Editing a nanobody against a Desulfovibrio FabA-like domain protein

The target, a FabA-like domain protein from Desulfovibrio: MMPPLEAVLRFPGHASLLADHFPGAPRVPGSCLLEAMRRAVEEAFPSRRVCAVRRARFRHFVLPDSDLLCRMEPGDRGDALPSEVRCRLLHGDACLAEAVFSLE

The starting nanobody (VHH): EVQLLESGGGEVQPGGSLRLSCAASGFTFSSSQISWYRQAPGKQREWVSVILISGSIEYAESVKGRFTISRDNAKNTLYLQMSSLRAEDTAVYYCAKGELSNRKPTYYWGQGTLVTVKP

The site took in the target's N-terminal loop and strand (Met2 to Val8), strand residues Leu69, Arg71, Glu73 and Arg88, helix residues Ala40, Glu43 and Ala44, and Pro46 in a loop. Numbering is sequential along each chain and follows no antibody scheme. Every structure, gain, loss and neutral result here was computed rather than measured. Each round edited the best nanobody so far, called the baseline.

Round 1 changed Ile34 to Met in CDR1, Ser56 to Asp in CDR2 and Asn102 to Arg in CDR3. The old contacts were unknown because the start could not be placed reliably. The predicted effect was positive, and this became the baseline. Asp56 lay against target Arg71 in a salt bridge, Arg102 grazed target Glu43, and Met34 made no consistent contact. The salt bridge was a plausible contributor, though this round could not separate the edits.

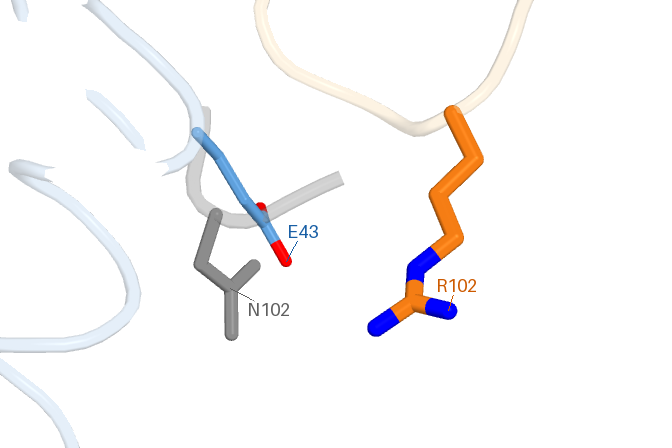
Asn102 to Arg near target Glu43, with the old binder laid onto the new pose, the old side chain gray, the new one orange and the target's residue blue. Each close-up shows one of several predicted models, with close polar atoms joined by dashes; the discussion ignores those that don't recur across predictions.

Round 2 changed Gln33 to His. The glutamine had rested on target Leu5 and hydrogen-bonded to the backbone of Glu6. The variant ranked far worse and had no reliable pose. A rigid imidazole probably could not reproduce the reach and bonding geometry of the amide.

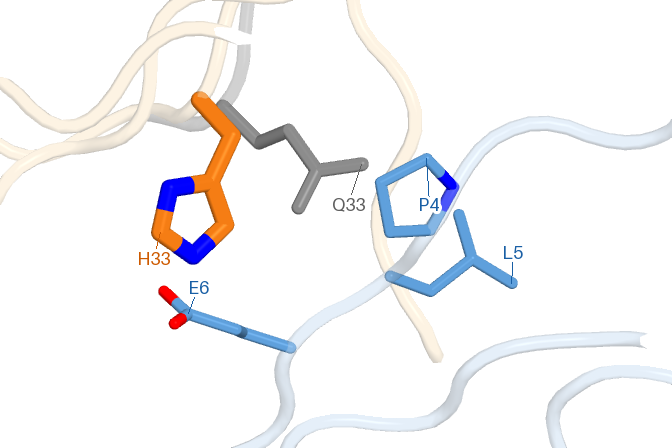
Gln33 to His, laid onto the earlier pose, with target Pro4, Leu5 and Glu6.

In round 3, Leu52 to Trp replaced a CDR2 side chain nestled among target Pro4, Leu5, Glu6 and Arg71. Predicted binding was much weaker, and the placement became uncertain. The indole was likely too large for a space that leucine already filled.

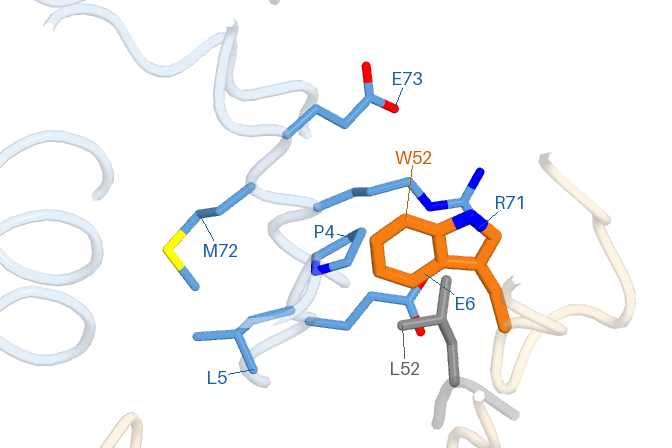
Leu52 to Trp among target Pro4, Leu5, Glu6 and Arg71.

Round 4 changed Glu58 to Tyr, at a CDR2 position touching target Pro4. It came out ahead in the prediction and joined the baseline. Tyrosine kept that contact and hydrogen-bonded to target Arg71 and Glu73, although binder Val50 lost its packing with Pro4 and binder Leu100 its packing with Glu6. Aromatic rings sit well against proline, so the ring, the new bonds or the removal of a charge near Glu73 could have helped.

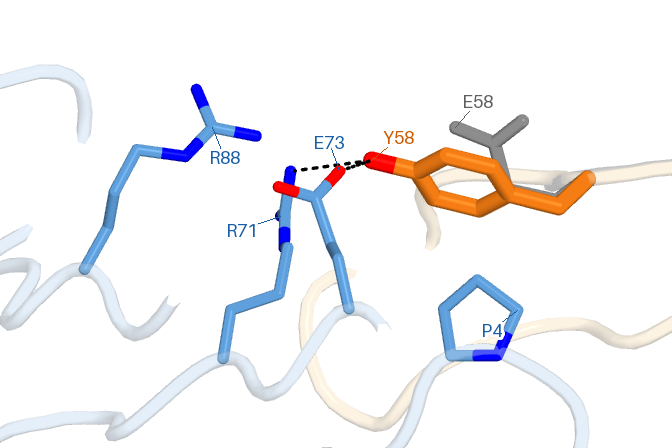
Glu58 to Tyr with target Pro4, Arg71, Glu73 and Arg88.

Round 5 changed Leu100 to Thr in CDR3, where leucine had leaned on target Ala44. The predicted effect was about neutral, so leucine stayed. Threonine only brushed target Glu6, Ala7 and Glu43, which suggested that little depended on the Ala44 contact.

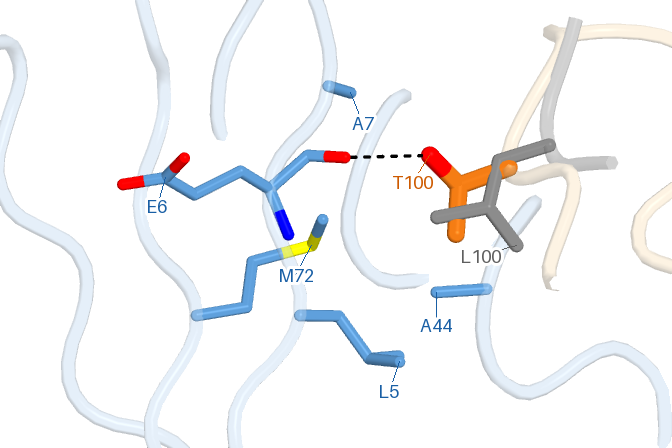
Leu100 to Thr near target Glu6, Ala7 and Ala44.

Round 6 changed Ser54 to Asp. This CDR2 serine had hydrogen-bonded to target Glu6 through its backbone, and to Glu6 and Arg71 through its hydroxyl. The edit was predicted to impair binding severely, and no dependable pose remained. A carboxylate beside Glu6 probably brought both crowding and charge repulsion.

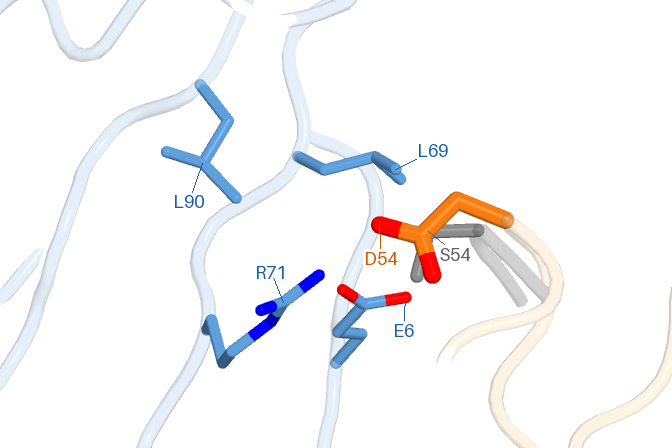
Ser54 to Asp, laid onto the earlier pose, with target Glu6, Leu69 and Arg71.

In round 7 the edit was Asp56 to Gly, at the residue salt-bridged to target Arg71. It ranked worse. Glycine made no lasting contact, which suggested that the charge pair and its packing had been useful, though added loop flexibility may also have mattered.

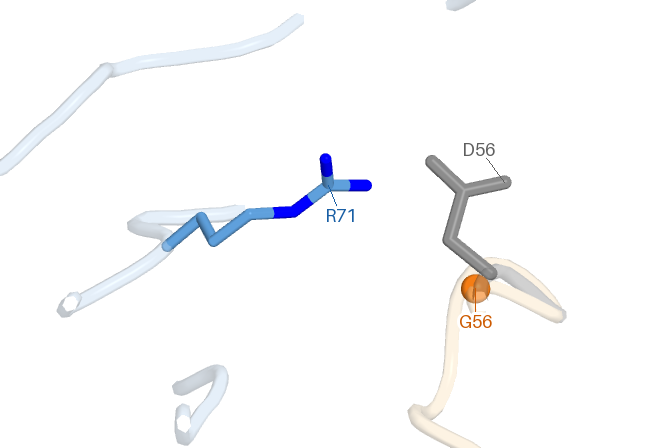
Asp56 to Gly beside target Arg71.

Round 8 combined Asp56 to Asn, Leu100 to His and Tyr107 to Val. On the target, the old residues had respectively paired with Arg71, rested on Ala44 and grazed Met2. The set came out behind in the prediction. Asn56 still lay against Arg71, with a hydrogen bond replacing the salt bridge, and binder Tyr58 lost its bond to that arginine. His100 kept the Ala44 contact, while Val107 had no stable partner. Losing the charge pair was one possible cause.

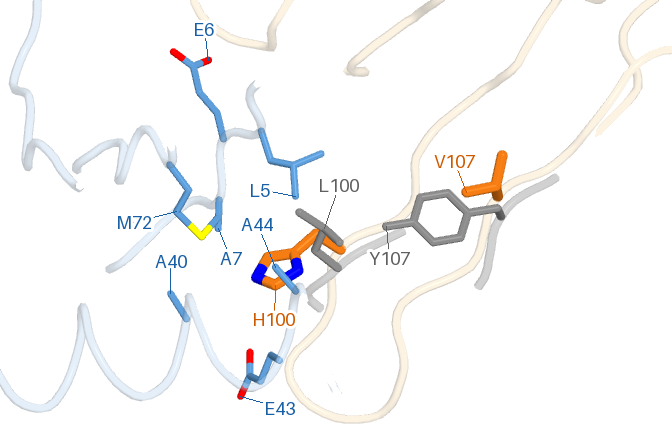
Leu100 to His and Tyr107 to Val, with target Ala40, Glu43 and Ala44.

Round 9 changed Tyr58 to Gln, replacing the ring that touched target Pro4 and bonded to Arg71 and Glu73. The predicted effect was negative. Glutamine still reached Pro4 but made neither hydrogen bond, so either the missing ring or the missing bonds could have been responsible.

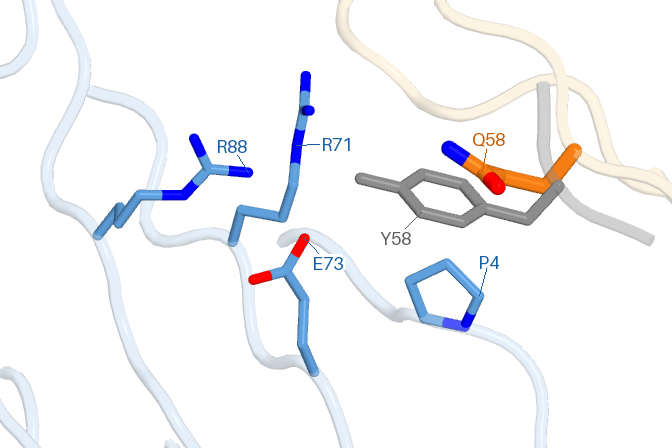
Tyr58 to Gln with target Pro4, Arg71, Glu73 and Arg88.

Round 10 made the edits Leu52 to Phe, Asp56 to Ser and Tyr58 to Glu. All three old residues had contacted target Arg71, and Leu52 and Tyr58 also met Pro4. The variant ranked far worse and could not be placed with confidence. Disturbing so much around Arg71 probably undid the fit of CDR2, but no single edit could be blamed.

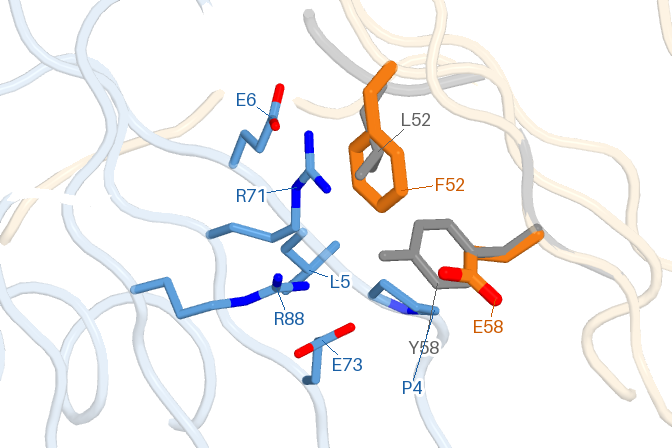
Tyr58 to Glu and Leu52 to Phe, laid onto the earlier pose, with target Pro4, Glu6 and Arg71.

Round 11 combined Tyr58 to Asp, Arg102 to Leu and Tyr107 to His. Tyr58 had engaged target Pro4, Arg71 and Glu73, while the other two had skimmed Glu43 and Met2 respectively. Predicted binding was weaker. Asp58 hardly reached Pro4 and His107 had no regular contact, but Leu102 settled against target Met2 and Phe45. Binder Gln33 gained a bond to the Pro4 backbone, and binder Val50 gained packing with that proline. These additions apparently did not offset the losses.

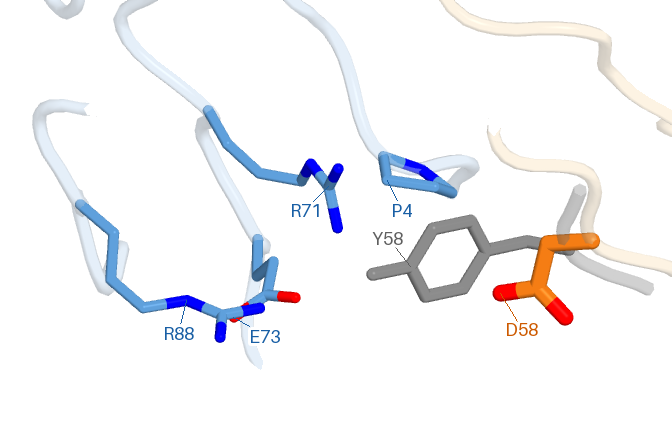
Tyr58 to Asp with target Pro4, Arg71, Glu73 and Arg88.

Round 12 changed Ser54 to Trp, at the serine bonded to target Glu6 and Arg71. The predicted effect was strongly negative, leaving no trustworthy pose. Tryptophan is uncharged, so bulk and loss of the hydroxyl offered a better shared explanation for this and the aspartate result than repulsion did.

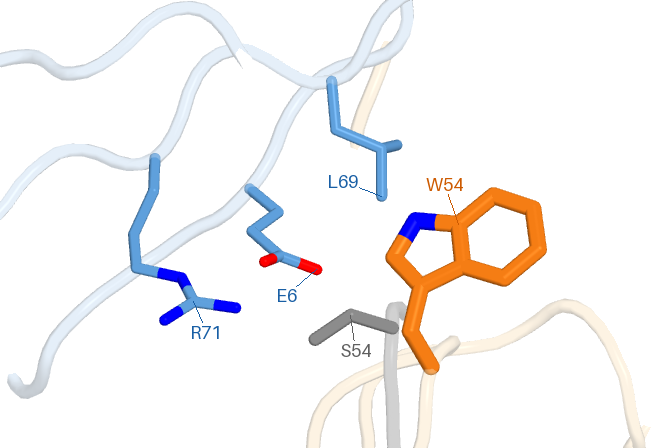
Ser54 to Trp, laid onto the earlier pose, with target Glu6, Leu69 and Arg71.

In round 13, Tyr58 to Phe removed the hydroxyl that bonded to target Arg71 and Glu73. The two designs ranked about level, and tyrosine stayed. Phenylalanine sat against target Pro4 without either bond, suggesting that the aromatic ring supplied most of the benefit here.

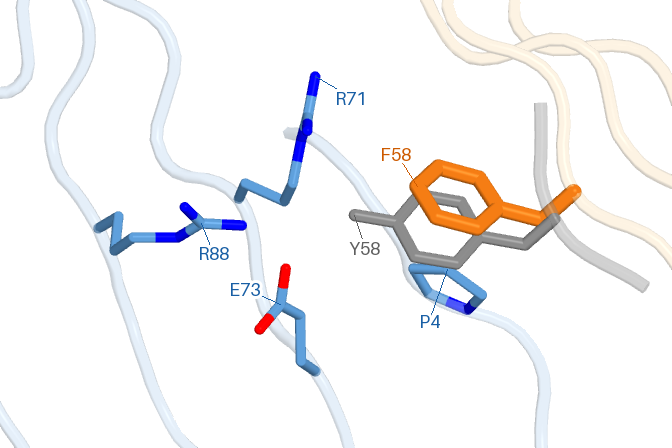
Tyr58 to Phe with target Pro4, Arg71, Glu73 and Arg88.

Round 14 changed Ser54 to Thr, again at the hydrogen-bonding partner of target Glu6 and Arg71. It came out far behind in the prediction, with no settled pose. Threonine keeps a hydroxyl, so its extra methyl probably crowded the site or strained the loop. All three replacements were larger than serine, which pointed to a tight size limit.

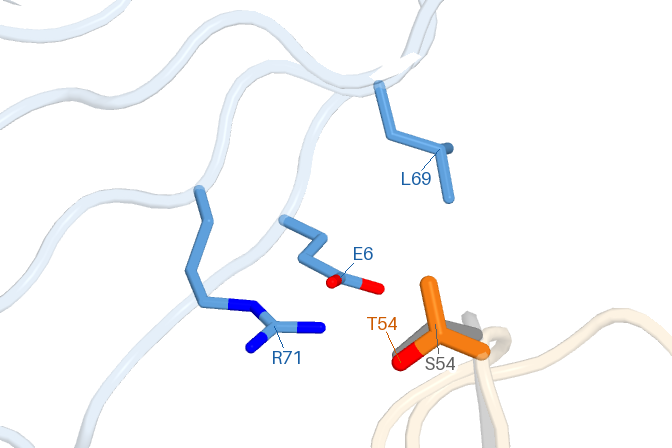
Ser54 to Thr, laid onto the earlier pose, with target Glu6, Leu69 and Arg71.

Round 15 tried Tyr58 to Thr, where tyrosine had spanned target Pro4, Arg71 and Glu73. The edit was predicted to impair binding. Threonine kept only the Pro4 contact, as phenylalanine had, but presumably covered the proline less well than a ring.

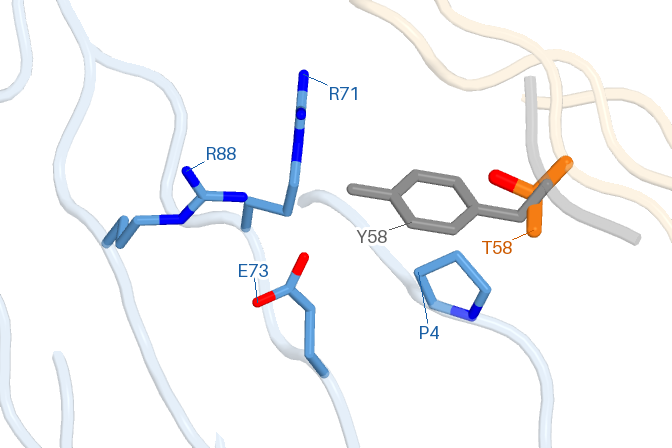
Tyr58 to Thr with target Pro4, Arg71, Glu73 and Arg88.

Round 16 combined Ile57 to Thr, Tyr58 to Glu and Tyr107 to Phe. Ile57 had made no persistent contact, Tyr58 had met target Pro4, Arg71 and Glu73, and Tyr107 had brushed target Met2. The variant ranked far worse, and its pose was unresolved. Reversing round 4 likely contributed, but the shares of the other edits were unknown.

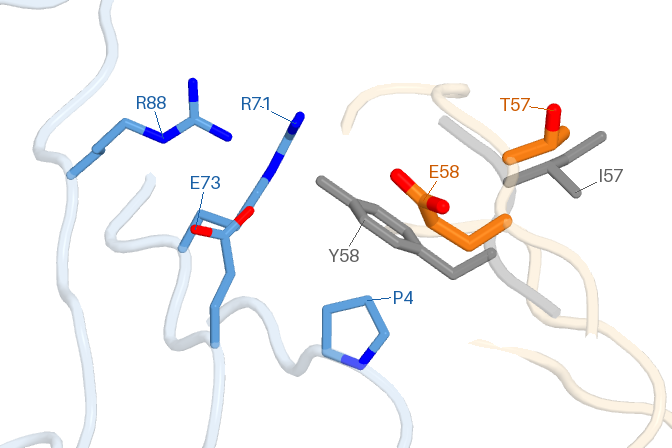
Tyr58 to Glu and Ile57 to Thr, with target Pro4, Arg71 and Glu73.

Round 17 made the edits Gln33 to Glu, Tyr58 to Glu and Gly98 to Phe. Gln33 had held target Leu5 and the Glu6 backbone, Tyr58 had its Pro4, Arg71 and Glu73 contacts, and Gly98 in CDR3 had no stable partner. Predicted binding was much weaker, and the pose shifted. Glu33 kept the glutamine's contacts, Glu58 kept only Pro4, and Phe98 reached Leu5. Two new negative charges near target Glu6 and Glu73, along with the lost ring at 58, may have been costly.

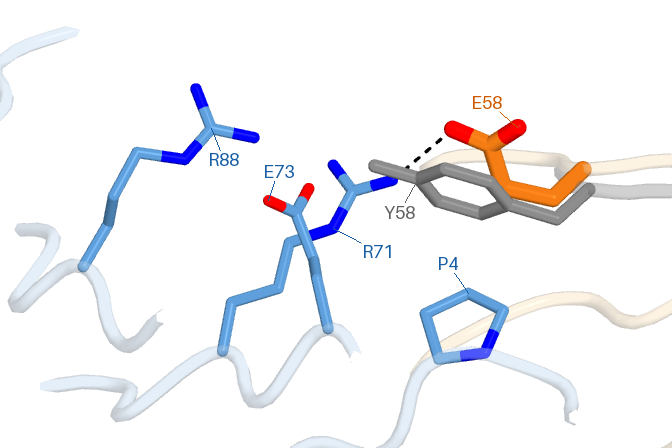
Tyr58 to Glu with target Pro4, Arg71, Glu73 and Arg88.

Round 18 made Gly98 to Phe alone, where glycine had touched nothing consistently. It was predicted to improve binding and entered the baseline. The ring lay against target Leu5, and binder Leu100 and Arg103 gained packing with target Glu43. Phenylalanine probably filled a gap beside a hydrophobic side chain, which pointed to the glutamates as the trouble in round 17.

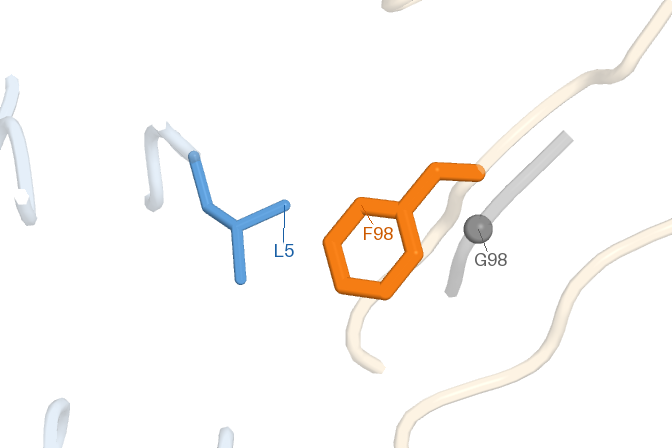
Gly98 to Phe beside target Leu5.

Round 19 changed Val50 to Tyr in CDR2, where valine had lightly touched target Pro3 and Pro4. It ranked far worse. Tyr50 met target Pro3 and Leu5, and binder Ile53, Tyr58 and Phe98 gained contacts with target Ala7, Pro3 and Ala44 respectively. However, binder Trp47 lost Pro4, and binder Leu52 lost Leu5 and Arg71. The large ring seemed to make its contacts by displacing more valuable ones.

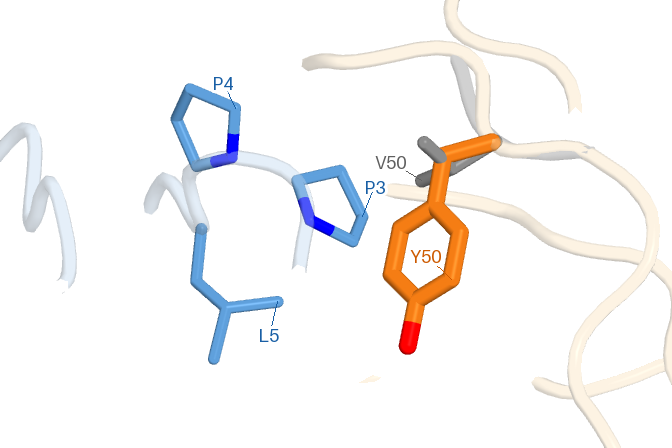
Val50 to Tyr, with the old binder laid onto the new pose, beside target Pro3, Pro4 and Leu5.

The best design came from round 18 and carried Ile34 to Met, Ser56 to Asp, Glu58 to Tyr, Gly98 to Phe and Asn102 to Arg. It ranked far better than the start, and its interface was predicted with moderate confidence.

Its sequence: EVQLLESGGGEVQPGGSLRLSCAASGFTFSSSQMSWYRQAPGKQREWVSVILISGDIYYAESVKGRFTISRDNAKNTLYLQMSSLRAEDTAVYYCAKFELSRRKPTYYWGQGTLVTVKP

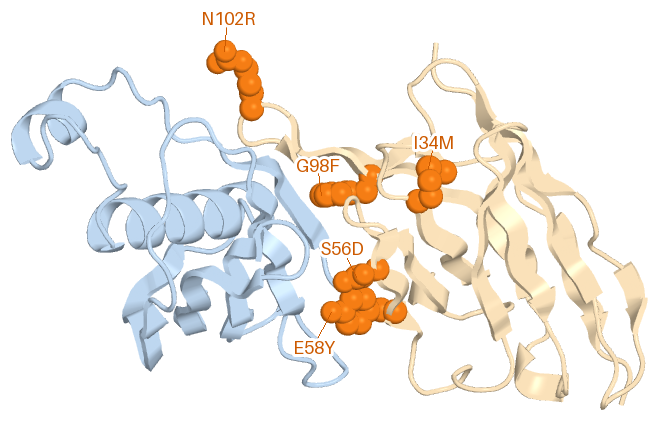
The whole final complex, with the target pale blue, the binder pale orange and side chains that differ from the start as orange spheres.

The predictions favored a binder whose CDR2 fitted closely around target Pro4, Glu6 and Arg71. That meant leucine at 52, a small hydrogen-bonding serine at 54, aspartate at 56 to pair with Arg71, and an aromatic ring at 58 against Pro4. Binder Ile53 added a backbone bond to Glu6 and contact with target Leu69. Around target Leu5, they favored phenylalanine at 98 and glutamine at 33, which bonded to the backbone of Pro4 and Glu6. Framework Trp47 covered target Pro3 and Pro4, while binder Leu100, Arg103 and Pro105 lined target Glu43, Ala44 and Pro46, with threonine tolerated at 100.

The predictions disfavored extra bulk at 50, 52 or 54, histidine at 33, glycine at 56, and the nonaromatic residues tried at 58. New contacts elsewhere did not make up for disturbing that closely fitted core.